# Changing a nanobody against a Paenibacillus helix-turn-helix protein

The target is a helix-turn-helix protein from Paenibacillus, possibly a single domain of it. The site spans helices and loops, mixing hydrophobic side chains with histidines and acidic residues.

Target sequence: MLPFTRSCPLLRLNLQERMQIETLLNSVISEMRDQPTGYSLRIRNLAIELLLFTARRMLNHQILPSEERSPIETKVTEVVRYINAHFGEPLPLDMISNHFYISKSYLSRVFKEITGFGYSEYVSITRIREAERLLRDTNWSIMQISEHCGFDNFSHFGKMFKKLTGLSP

Starting nanobody: QVQLQESGGGLVQPGGSLRLSCAASGSTLSNAAVGWYRQVPGKERELVATIDSEGDPLFADSARGRFTISRGNAKNTVYLQMNNLKPEDTAVYYCWSKSPGTPRGRTWGQGTQVTVSS

A model of the two together, with the target as the first chain:
């Protein structure tokens, strides 16, 4: 349920609210300009913050139940946190879905709906961000870095690294 | 440096149980993630279960509800308890470990045969 389907399409902002919006928009512009690894995920998160800000302003004009936040959004957040902490380990979707007591097909769908990325894609992005850091900060071989980051196949690592960064590792 | 040895495989009837062991020499497994793969000849290997350094397990669909994974008291051993075994569980089972903060990938054992046959 989206508040915009039942609310006025225009918002009037006070100074403090305008400054908050400007801060979020400047962050989006910076991510688009500099395009660090994972920038599309960061931009999606910033867009979600903007949607929450506007939804809260619209709800202040029309009272809506505060309980519209889904338990599944909480569960997907827990999955994302788990990936961020364990990406160097195998993370097949069926094993994660079993760990969080959610069906594989349902998790796959809601993960994409909430994060904007497929589950496997998100894991790869997270691993590639760490691979970039290690290439910069260590003298490890490229093969060692790929294995450390959780890739089982070096050819797949090279292909994914180029896809996500635009550079060969 | 670290060497892994699987044991506990063998022939068992359907519905039976086996307890596989993965023992490390040259190091402990207490800070390592440890897991089990299985492979049927001619097929891709399948991840079965893992246990992280905190003792938090993950299970594949094929193992859920039938297998458990745990760390031994000696801190260098991980066990896979397999219950209600089925013919499709027949495979070579390999353990692996991965220590945090090292340039090495996963270390693998040599495998142990599990055969579920009437």
């Amino acid at each position: 349920m989206l508040p915009f389907t039942r609310s006025c399409p225009l918002l009037r902002l006070n100074l403090q609210e305008r400054m908050q919006i400007e801060t979020l928009l400047n962050s989006v512009i910076s991510e688009m300009r500099d395009q660090p690894t994972g920038y599309s995920l960061r931009i999606r998160n910033l867009a979600i913050e903007l949607l929450l800000f506007t939804a809260r302003r619209m709800l202040n004009h029309q009272i809506l139940p505060s309980e519209e936040r889904s338990p599944i959004e909480t569960k997907v957040t827990e999955v994302v946190r788990y990936i961020n902490a364990h990406f160097g380990e195998p993370l097949p979707l069926d094993m994660i879905s079993n760990h969080f007591y959610i069906s594989k097909s349902y998790l796959s769908r809601v993960f994409k709906e909430i994060t904007g990325f497929g589950y496997s894609e998100y894991v790869s992005i997270t691993r590639i961000r760490e691979a970039e850091r290690l290439l910069r900060d260590t003298n490890w071989s490229i093969m060692q870095i790929s294995e450390h980051c959780g890739f089982d196949n070096f050819s797949h690592f090279g292909k994914m690294f180029k896809k996500l960064t635009g550079l060969s590792p | 440096q670290v060497q892994l040895q699987e044991s506990g495989g063998g022939l068992v009837q359907p519905g039976g149980s086996l307890r596989l062991s993965c023992a490390a020499s040259g190091s402990t497994l207490s800070n390592a993630a440890v897991g089990w793969y299985r492979q049927v000849p001619g097929k891709e290997r399948e991840l079965v279960a893992t246990i992280d350094s905190e003792g938090d397990p993950l299970f594949a669909d094929s193992a859920r509800g039938r297998f458990t994974i745990s760390r031994g008291n000696a801190k260098n051993t991980v066990y896979l308890q397999m219950n209600n075994l089925k013919p499709e569980d027949t495979a070579v089972y390999y353990c692996w470990s991965k220590s945090p903060g090292t340039p090495r990938g996963r270390t693998w054992g040599q495998g142990t045969q599990v055969t579920v046959s009437s």

Numbering runs sequentially along each chain and follows no antibody scheme. At the start, the nanobody's CDR1 loop touches target Glu89, CDR2 and nearby framework lie against target residues from Tyr82 to Lys104, and CDR3 reaches from target Gly88 and Pro90 to the stretch from Trp140 to Asp152.

All structures and binding outcomes here come from computation, not measurement. Each mutant is built on the current lead, the best design so far. Residues belong to the nanobody unless marked as the target's.

1. What does p.Ala33Val do in CDR1? Result: It is predicted to diminish binding. Ala33 rests against target Glu89, and with valine the nanobody cannot be placed reliably. Branching so close to the backbone may fit poorly here.

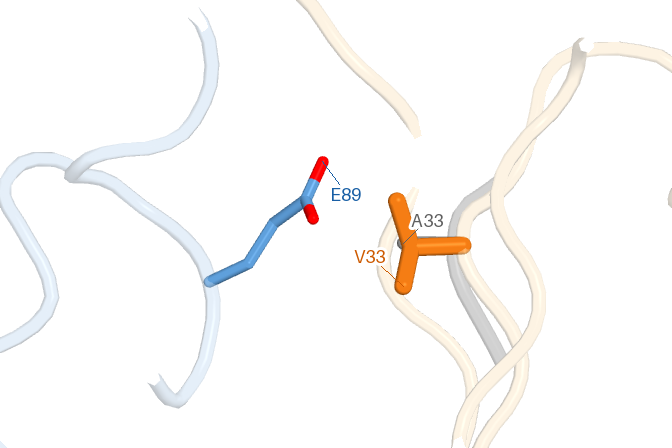
The p.Ala33Val change beside target Glu89, with the old side chain gray, the new one orange and target residues blue. Each close-up shows one of several predicted models, with close polar atoms joined by dashes; the text follows the consensus of the predictions, so the two can differ.

2. How does p.Leu58Phe fare in CDR2? Result: The predicted effect is strongly negative. Leu58 nestles among target Tyr82, Met95 and His99, whereas the mutant has no dependable docked structure. A rigid ring may be too bulky for that space.

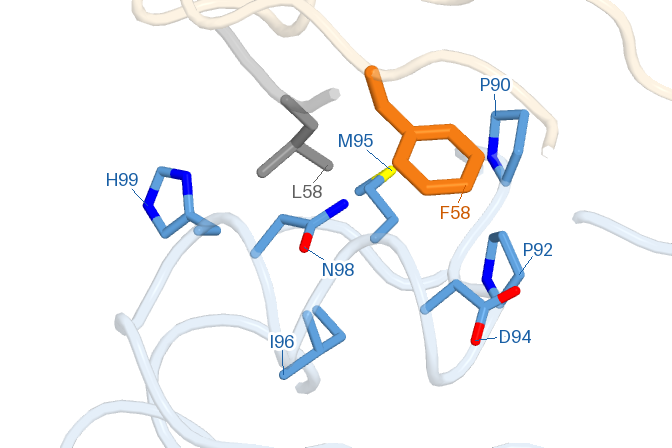
The p.Leu58Phe change, with target residues including Met95, Ile96 and His99.

3. What about p.Pro57Ile/p.Pro103Phe? Result: This mutant is far less likely to bind, by the model. In the current lead, the backbone of CDR2's Pro57 hydrogen-bonds to target His99, and CDR3's Pro103 leans on target Trp140 and Gln144. No clear binding arrangement survives. The prolines may shape their loops, but neither change can be blamed alone.

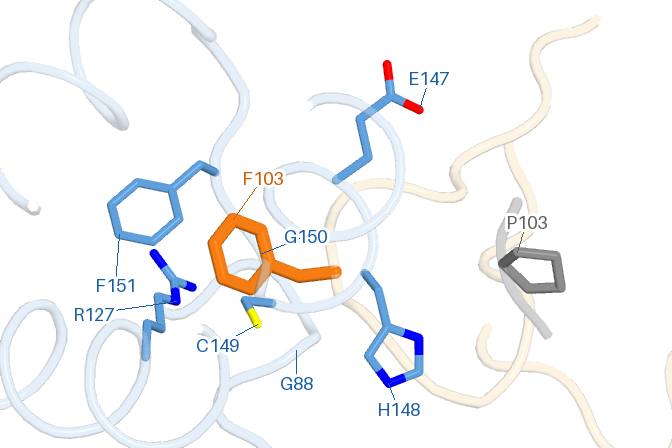
The p.Pro103Phe change laid onto the current lead's pose, near target Glu147, His148 and Phe151.

4. What follows from p.Asp56Glu/p.Leu58Gly in CDR2? Result: The pair is predicted to be very harmful. Asp56 only grazes target Tyr82 and His99, while Leu58 sits against both and target Met95. The mutant's placement is uncertain. Losing leucine's hydrophobic surface is a plausible cause, though it is not isolated.

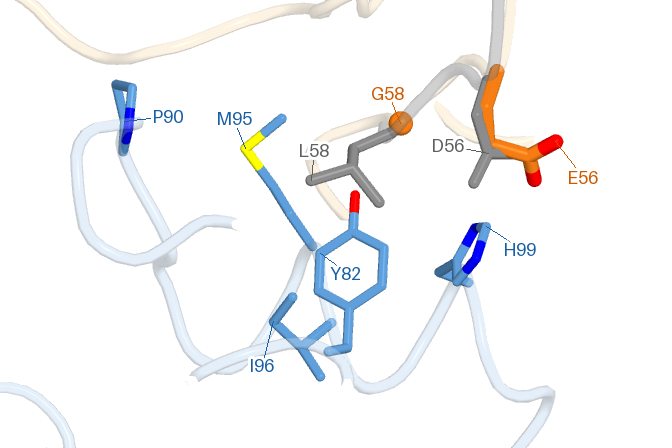
The p.Asp56Glu/p.Leu58Gly changes laid onto the current lead's pose, near target Tyr82, Met95 and His99.

5. How does p.Asp56Gln/p.Phe59Tyr affect the same loop? Result: It is predicted to boost binding, and becomes the current lead. Gln56 lies against target His99 and hydrogen-bonds to it, where aspartate hardly made contact. Residue 59 keeps its backbone bond to target Asn98. The new contact may explain the gain, but the two changes arrive together.

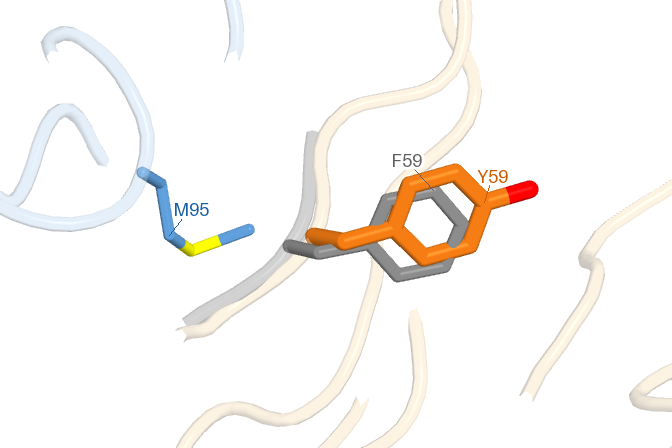
The p.Phe59Tyr change beside target Met95.

6. What happens with p.Asp52Gln/p.Pro103Val? Result: The predicted effect is negative. In CDR2, Asp52 hydrogen-bonds to target His86; the longer glutamine instead touches target Glu89 and bonds to the backbone of target Pro90. Val103 retains proline's partners. Ser53 gains a bond to target Glu89, but Leu58 leaves target Tyr82 and Tyr59 loses its bond to target Asn98, suggesting a displaced CDR2.

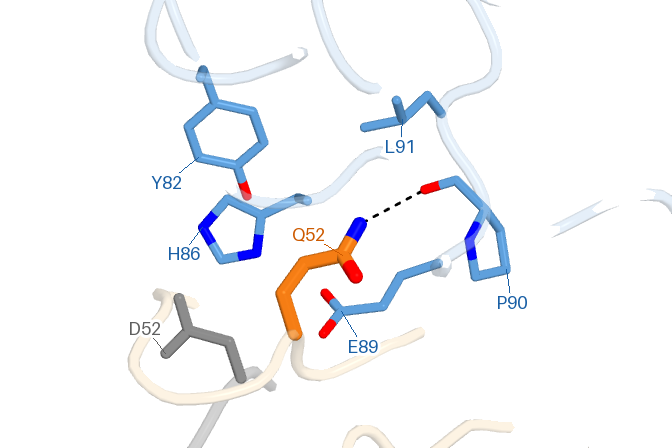
The p.Asp52Gln change, with target residues including His86, Glu89 and Pro90.

7. What does p.Gln56Val/p.Trp96Ile do? Result: The pair is predicted to be harmless, with no gain, so the current lead stays. Valine gives up the hydrogen bond to target His99, and isoleucine in CDR3 lacks tryptophan's contact with target Pro90. Thr102's backbone bond to target His148 also goes. These contacts appear dispensable in this setting.

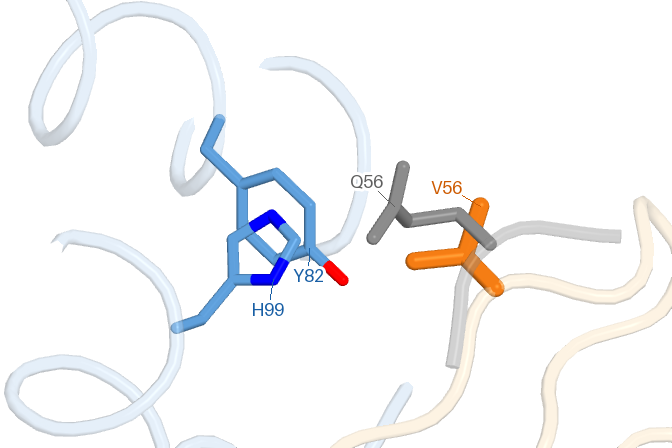
The p.Gln56Val change beside target Tyr82 and His99.

8. How does p.Pro57Phe fare? Result: It is predicted to diminish binding sharply. Pro57 only brushes target His99 in the current lead, yet the mutant cannot be docked with confidence. Contacts do not explain this; proline's restricted backbone may hold CDR2 in shape.

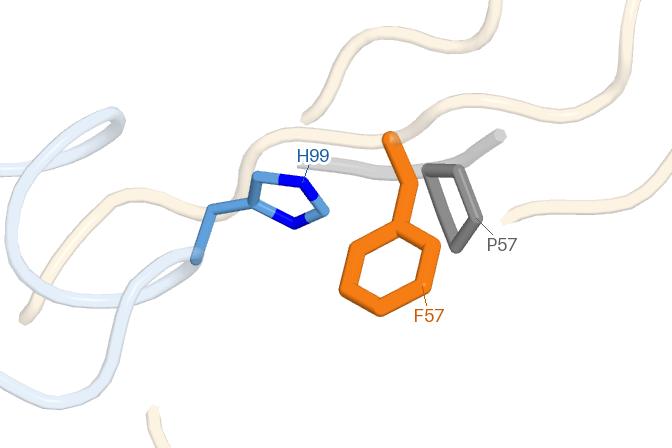
The p.Pro57Phe change laid onto the current lead's pose, beside target His99.

9. What comes of p.Gln56Arg/p.Gly105Asp? Result: By the model, binding becomes much less likely. Gln56 bonds to target His99, CDR3's Gly105 skims target Glu147, and the mutant yields no reliable complex. Aspartate might repel that glutamate, or arginine might crowd the histidine; the pair leaves this open.

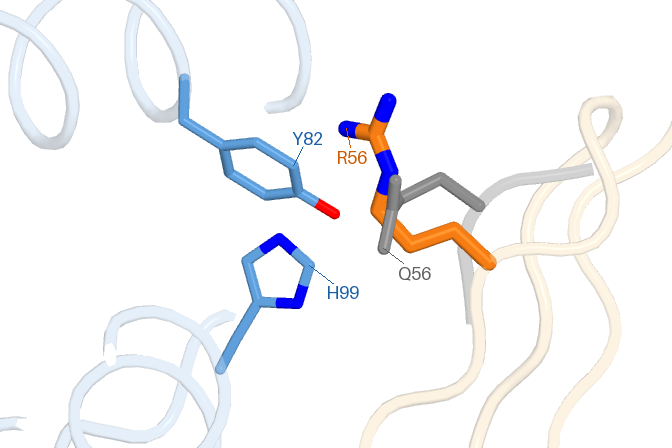
The p.Gln56Arg change beside target Tyr82 and His99.

10. What is the effect of p.Asp52Asn? Result: It is predicted to boost binding greatly, and is carried forward. Asn52 still touches target His86 but moves its hydrogen bond to target Tyr82. Ser53 gains backbone and side-chain bonds to target Glu89, and Glu54 bonds to target His86. Meanwhile, Gln56 loses its bond to target His99, and Leu58 leaves target Tyr82. Removing a negative charge without adding length probably lets the loop settle beside the acidic target Glu89.

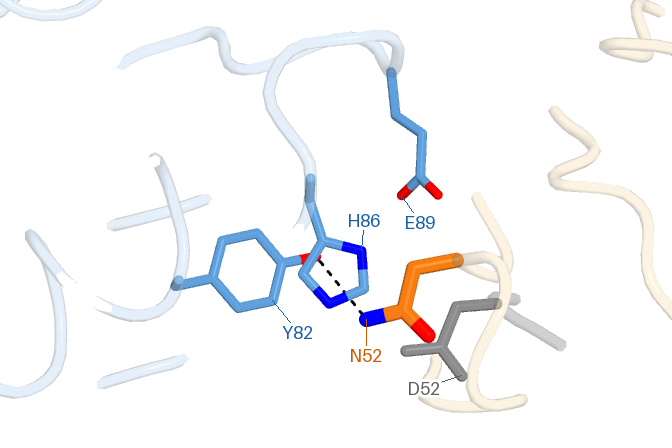
The p.Asp52Asn change among target Tyr82, His86 and Glu89.

11. What about p.Tyr59Phe/p.Arg104Gln? Result: This pair is predicted to be harmful. Residue 59 keeps its backbone bond to target Asn98, and CDR3's residue 104 has no stable partner before or after. Leu58 regains target Tyr82, but framework Asp61 loses its packing against target Asp94, and CDR3's Lys98 its bond to target Gly88. Any cause seems indirect.

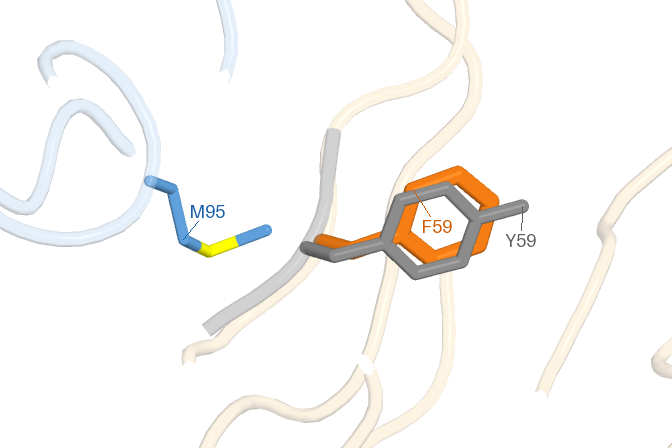
The p.Tyr59Phe change beside target Met95.

12. How does p.Ser53Asn/p.Trp96Phe compare? Result: The mutant is less likely to bind, by the model. Phe96 still covers target Pro90, but Asn53 loses both of serine's bonds to target Glu89. Glu54 and Gln56 also lose contacts. New bonds from Asn52 to target His86 and from Pro57 to target His99 apparently do not compensate.

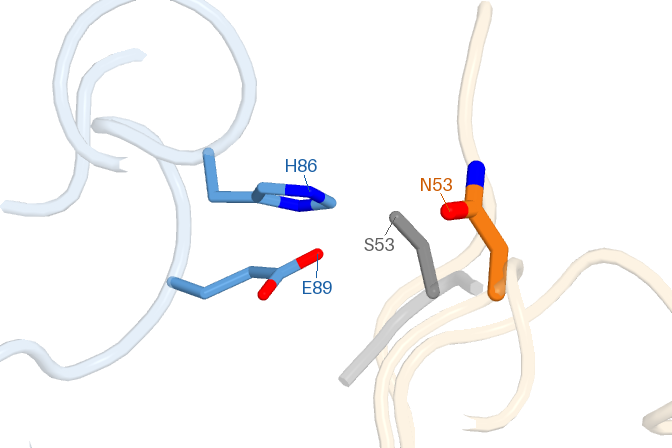
The p.Ser53Asn change beside target His86 and Glu89.

13. What does p.Tyr59Phe do alone? Result: The predicted effect is neutral, and Tyr59 stays. The bond to target Asn98 comes from the backbone and needs no hydroxyl. This points to p.Arg104Gln, or the combination, as the trouble in mutant 11.

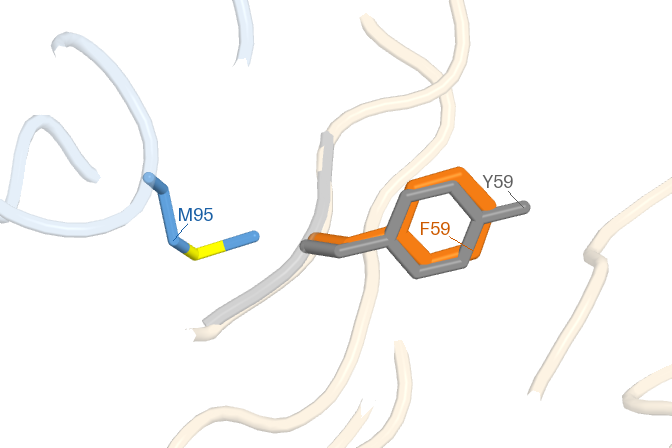
The p.Tyr59Phe change, drawn with target Met95.

14. How does p.Arg104Leu fare? Result: Predicted binding is about the same, and the change is not kept. Arginine has no steady partner, leucine only grazes target Gln144 and Glu147, and Glu54 loses its bond to target His86. Positive charge at 104 seems unnecessary, so its loss alone is unlikely to explain mutant 11.

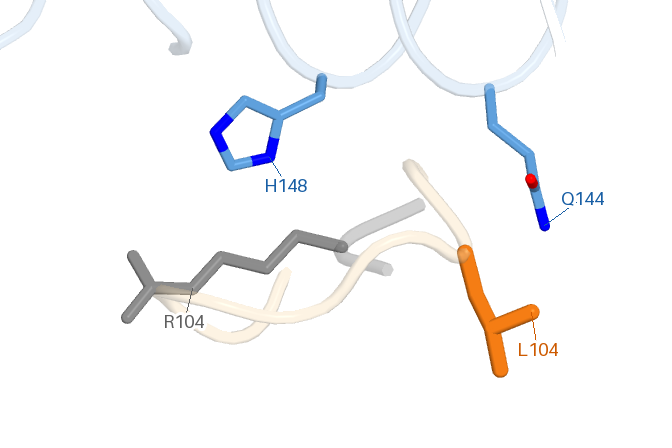
The p.Arg104Leu change near target Gln144 and His148.

15. What does p.Ser53Asn do alone? Result: It is predicted to be very harmful. Both bonds to target Glu89 vanish, and the same substitute bonds appear as in mutant 12. Thr50, Gln56 and Asp61 lose their packing against target Met95, His99 and Asp94, respectively. The small serine seems to anchor this version of CDR2.

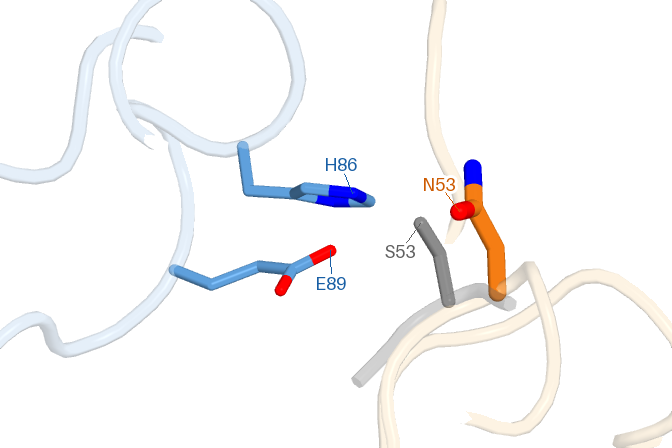
The p.Ser53Asn change, drawn with target His86 and Glu89.

16. What happens with p.Thr50Tyr in CDR2? Result: The predicted effect is positive, and this mutant becomes the current lead. Threonine touches only target Met95. Tyrosine keeps that contact, lies against target Pro90 and hydrogen-bonds to its backbone. A ring tipped with a hydroxyl plausibly suits this hydrophobic patch and its backbone carbonyl.

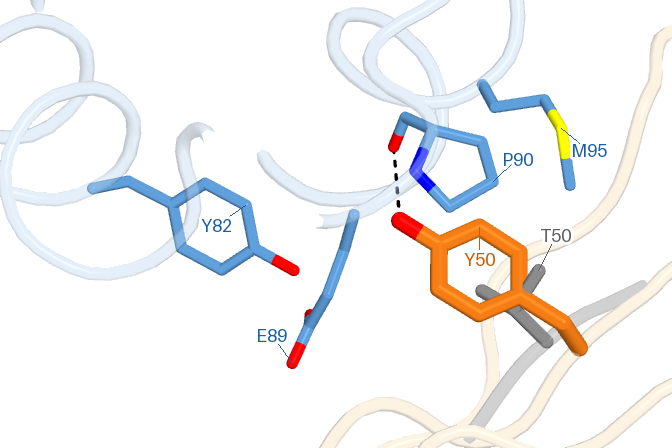
The p.Thr50Tyr change among target Tyr82, Glu89, Pro90 and Met95.

17. How does p.Ser53Asn fare with Tyr50 present? Result: Here it is predicted to be harmless, though no better, so Ser53 stays. Asn53 keeps both bonds to target Glu89 and also rests against it, while Thr102 gains a backbone bond to target His148. Tyr50 may steady the loop enough to accommodate asparagine, showing how a change can depend on its neighbours.

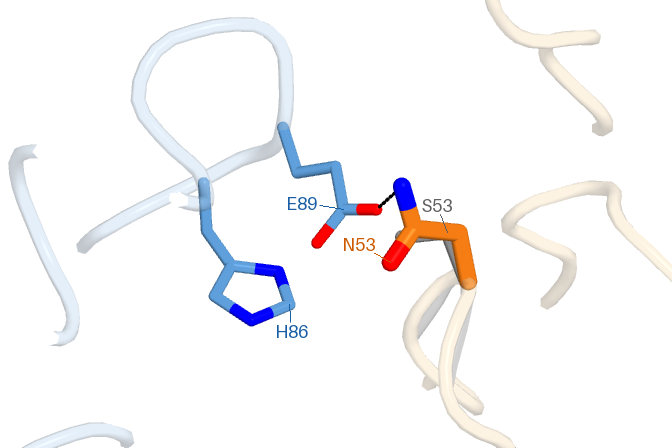
The p.Ser53Asn change near target His86 and Glu89.

18. What does p.Ala33Arg do? Result: It is predicted to diminish binding. Arginine keeps alanine's contact with target Glu89 and adds a salt bridge. However, Lys98 loses its bonds to the backbones of target Gly88 and His148, and CDR3's Arg106 no longer lies against target Asp152. The disturbance to CDR3 seems to outweigh the new charge pair.

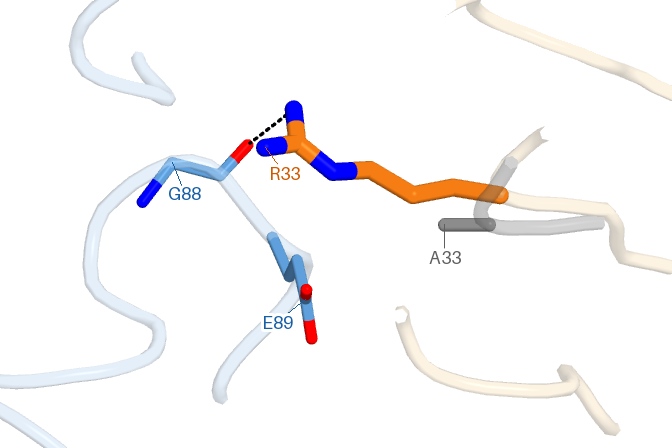
The p.Ala33Arg change beside target Gly88 and Glu89.

The best design overall is mutant 16, carrying p.Thr50Tyr/p.Asp52Asn/p.Asp56Gln/p.Phe59Tyr. By the model, it is far more likely to bind than the starting nanobody, and its interface is predicted with confidence.

Final nanobody: QVQLQESGGGLVQPGGSLRLSCAASGSTLSNAAVGWYRQVPGKERELVAYINSEGQPLYADSARGRFTISRGNAKNTVYLQMNNLKPEDTAVYYCWSKSPGTPRGRTWGQGTQVTVSS

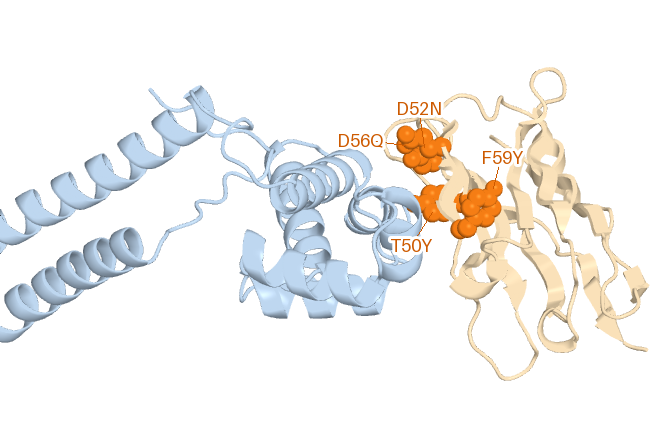
The whole final complex, with the target pale blue, the nanobody pale orange and side chains that differ from the start as orange spheres.

What does this target want from a binder? The predictions favor a compact, neutral amide at 52 against target Tyr82 and His86, and tyrosine at 50 over target Pro90 and Met95. Position 53 does best when it hydrogen-bonds to target Glu89, which serine manages with either Thr50 or Tyr50, and asparagine only with Tyr50. Glutamine at 56 suits target His99, though its own contribution is unproven, and either phenylalanine or tyrosine serves at 59.

Several unchanged residues also carry the modelled interface. Leu47 and Leu58 supply hydrophobic contact around target Met95, and Asp61 and Arg64 bond to target Asn98. Lys98 bonds to the backbones of target Gly88, Glu147 and His148, while Asp61 and Arg106 form salt bridges with target Lys104 and Asp152, respectively.

The predictions argue against replacing Pro57, putting phenylalanine or probably glycine at 58, keeping aspartate at 52, or enlarging Ala33 to valine or arginine, even when that adds a salt bridge.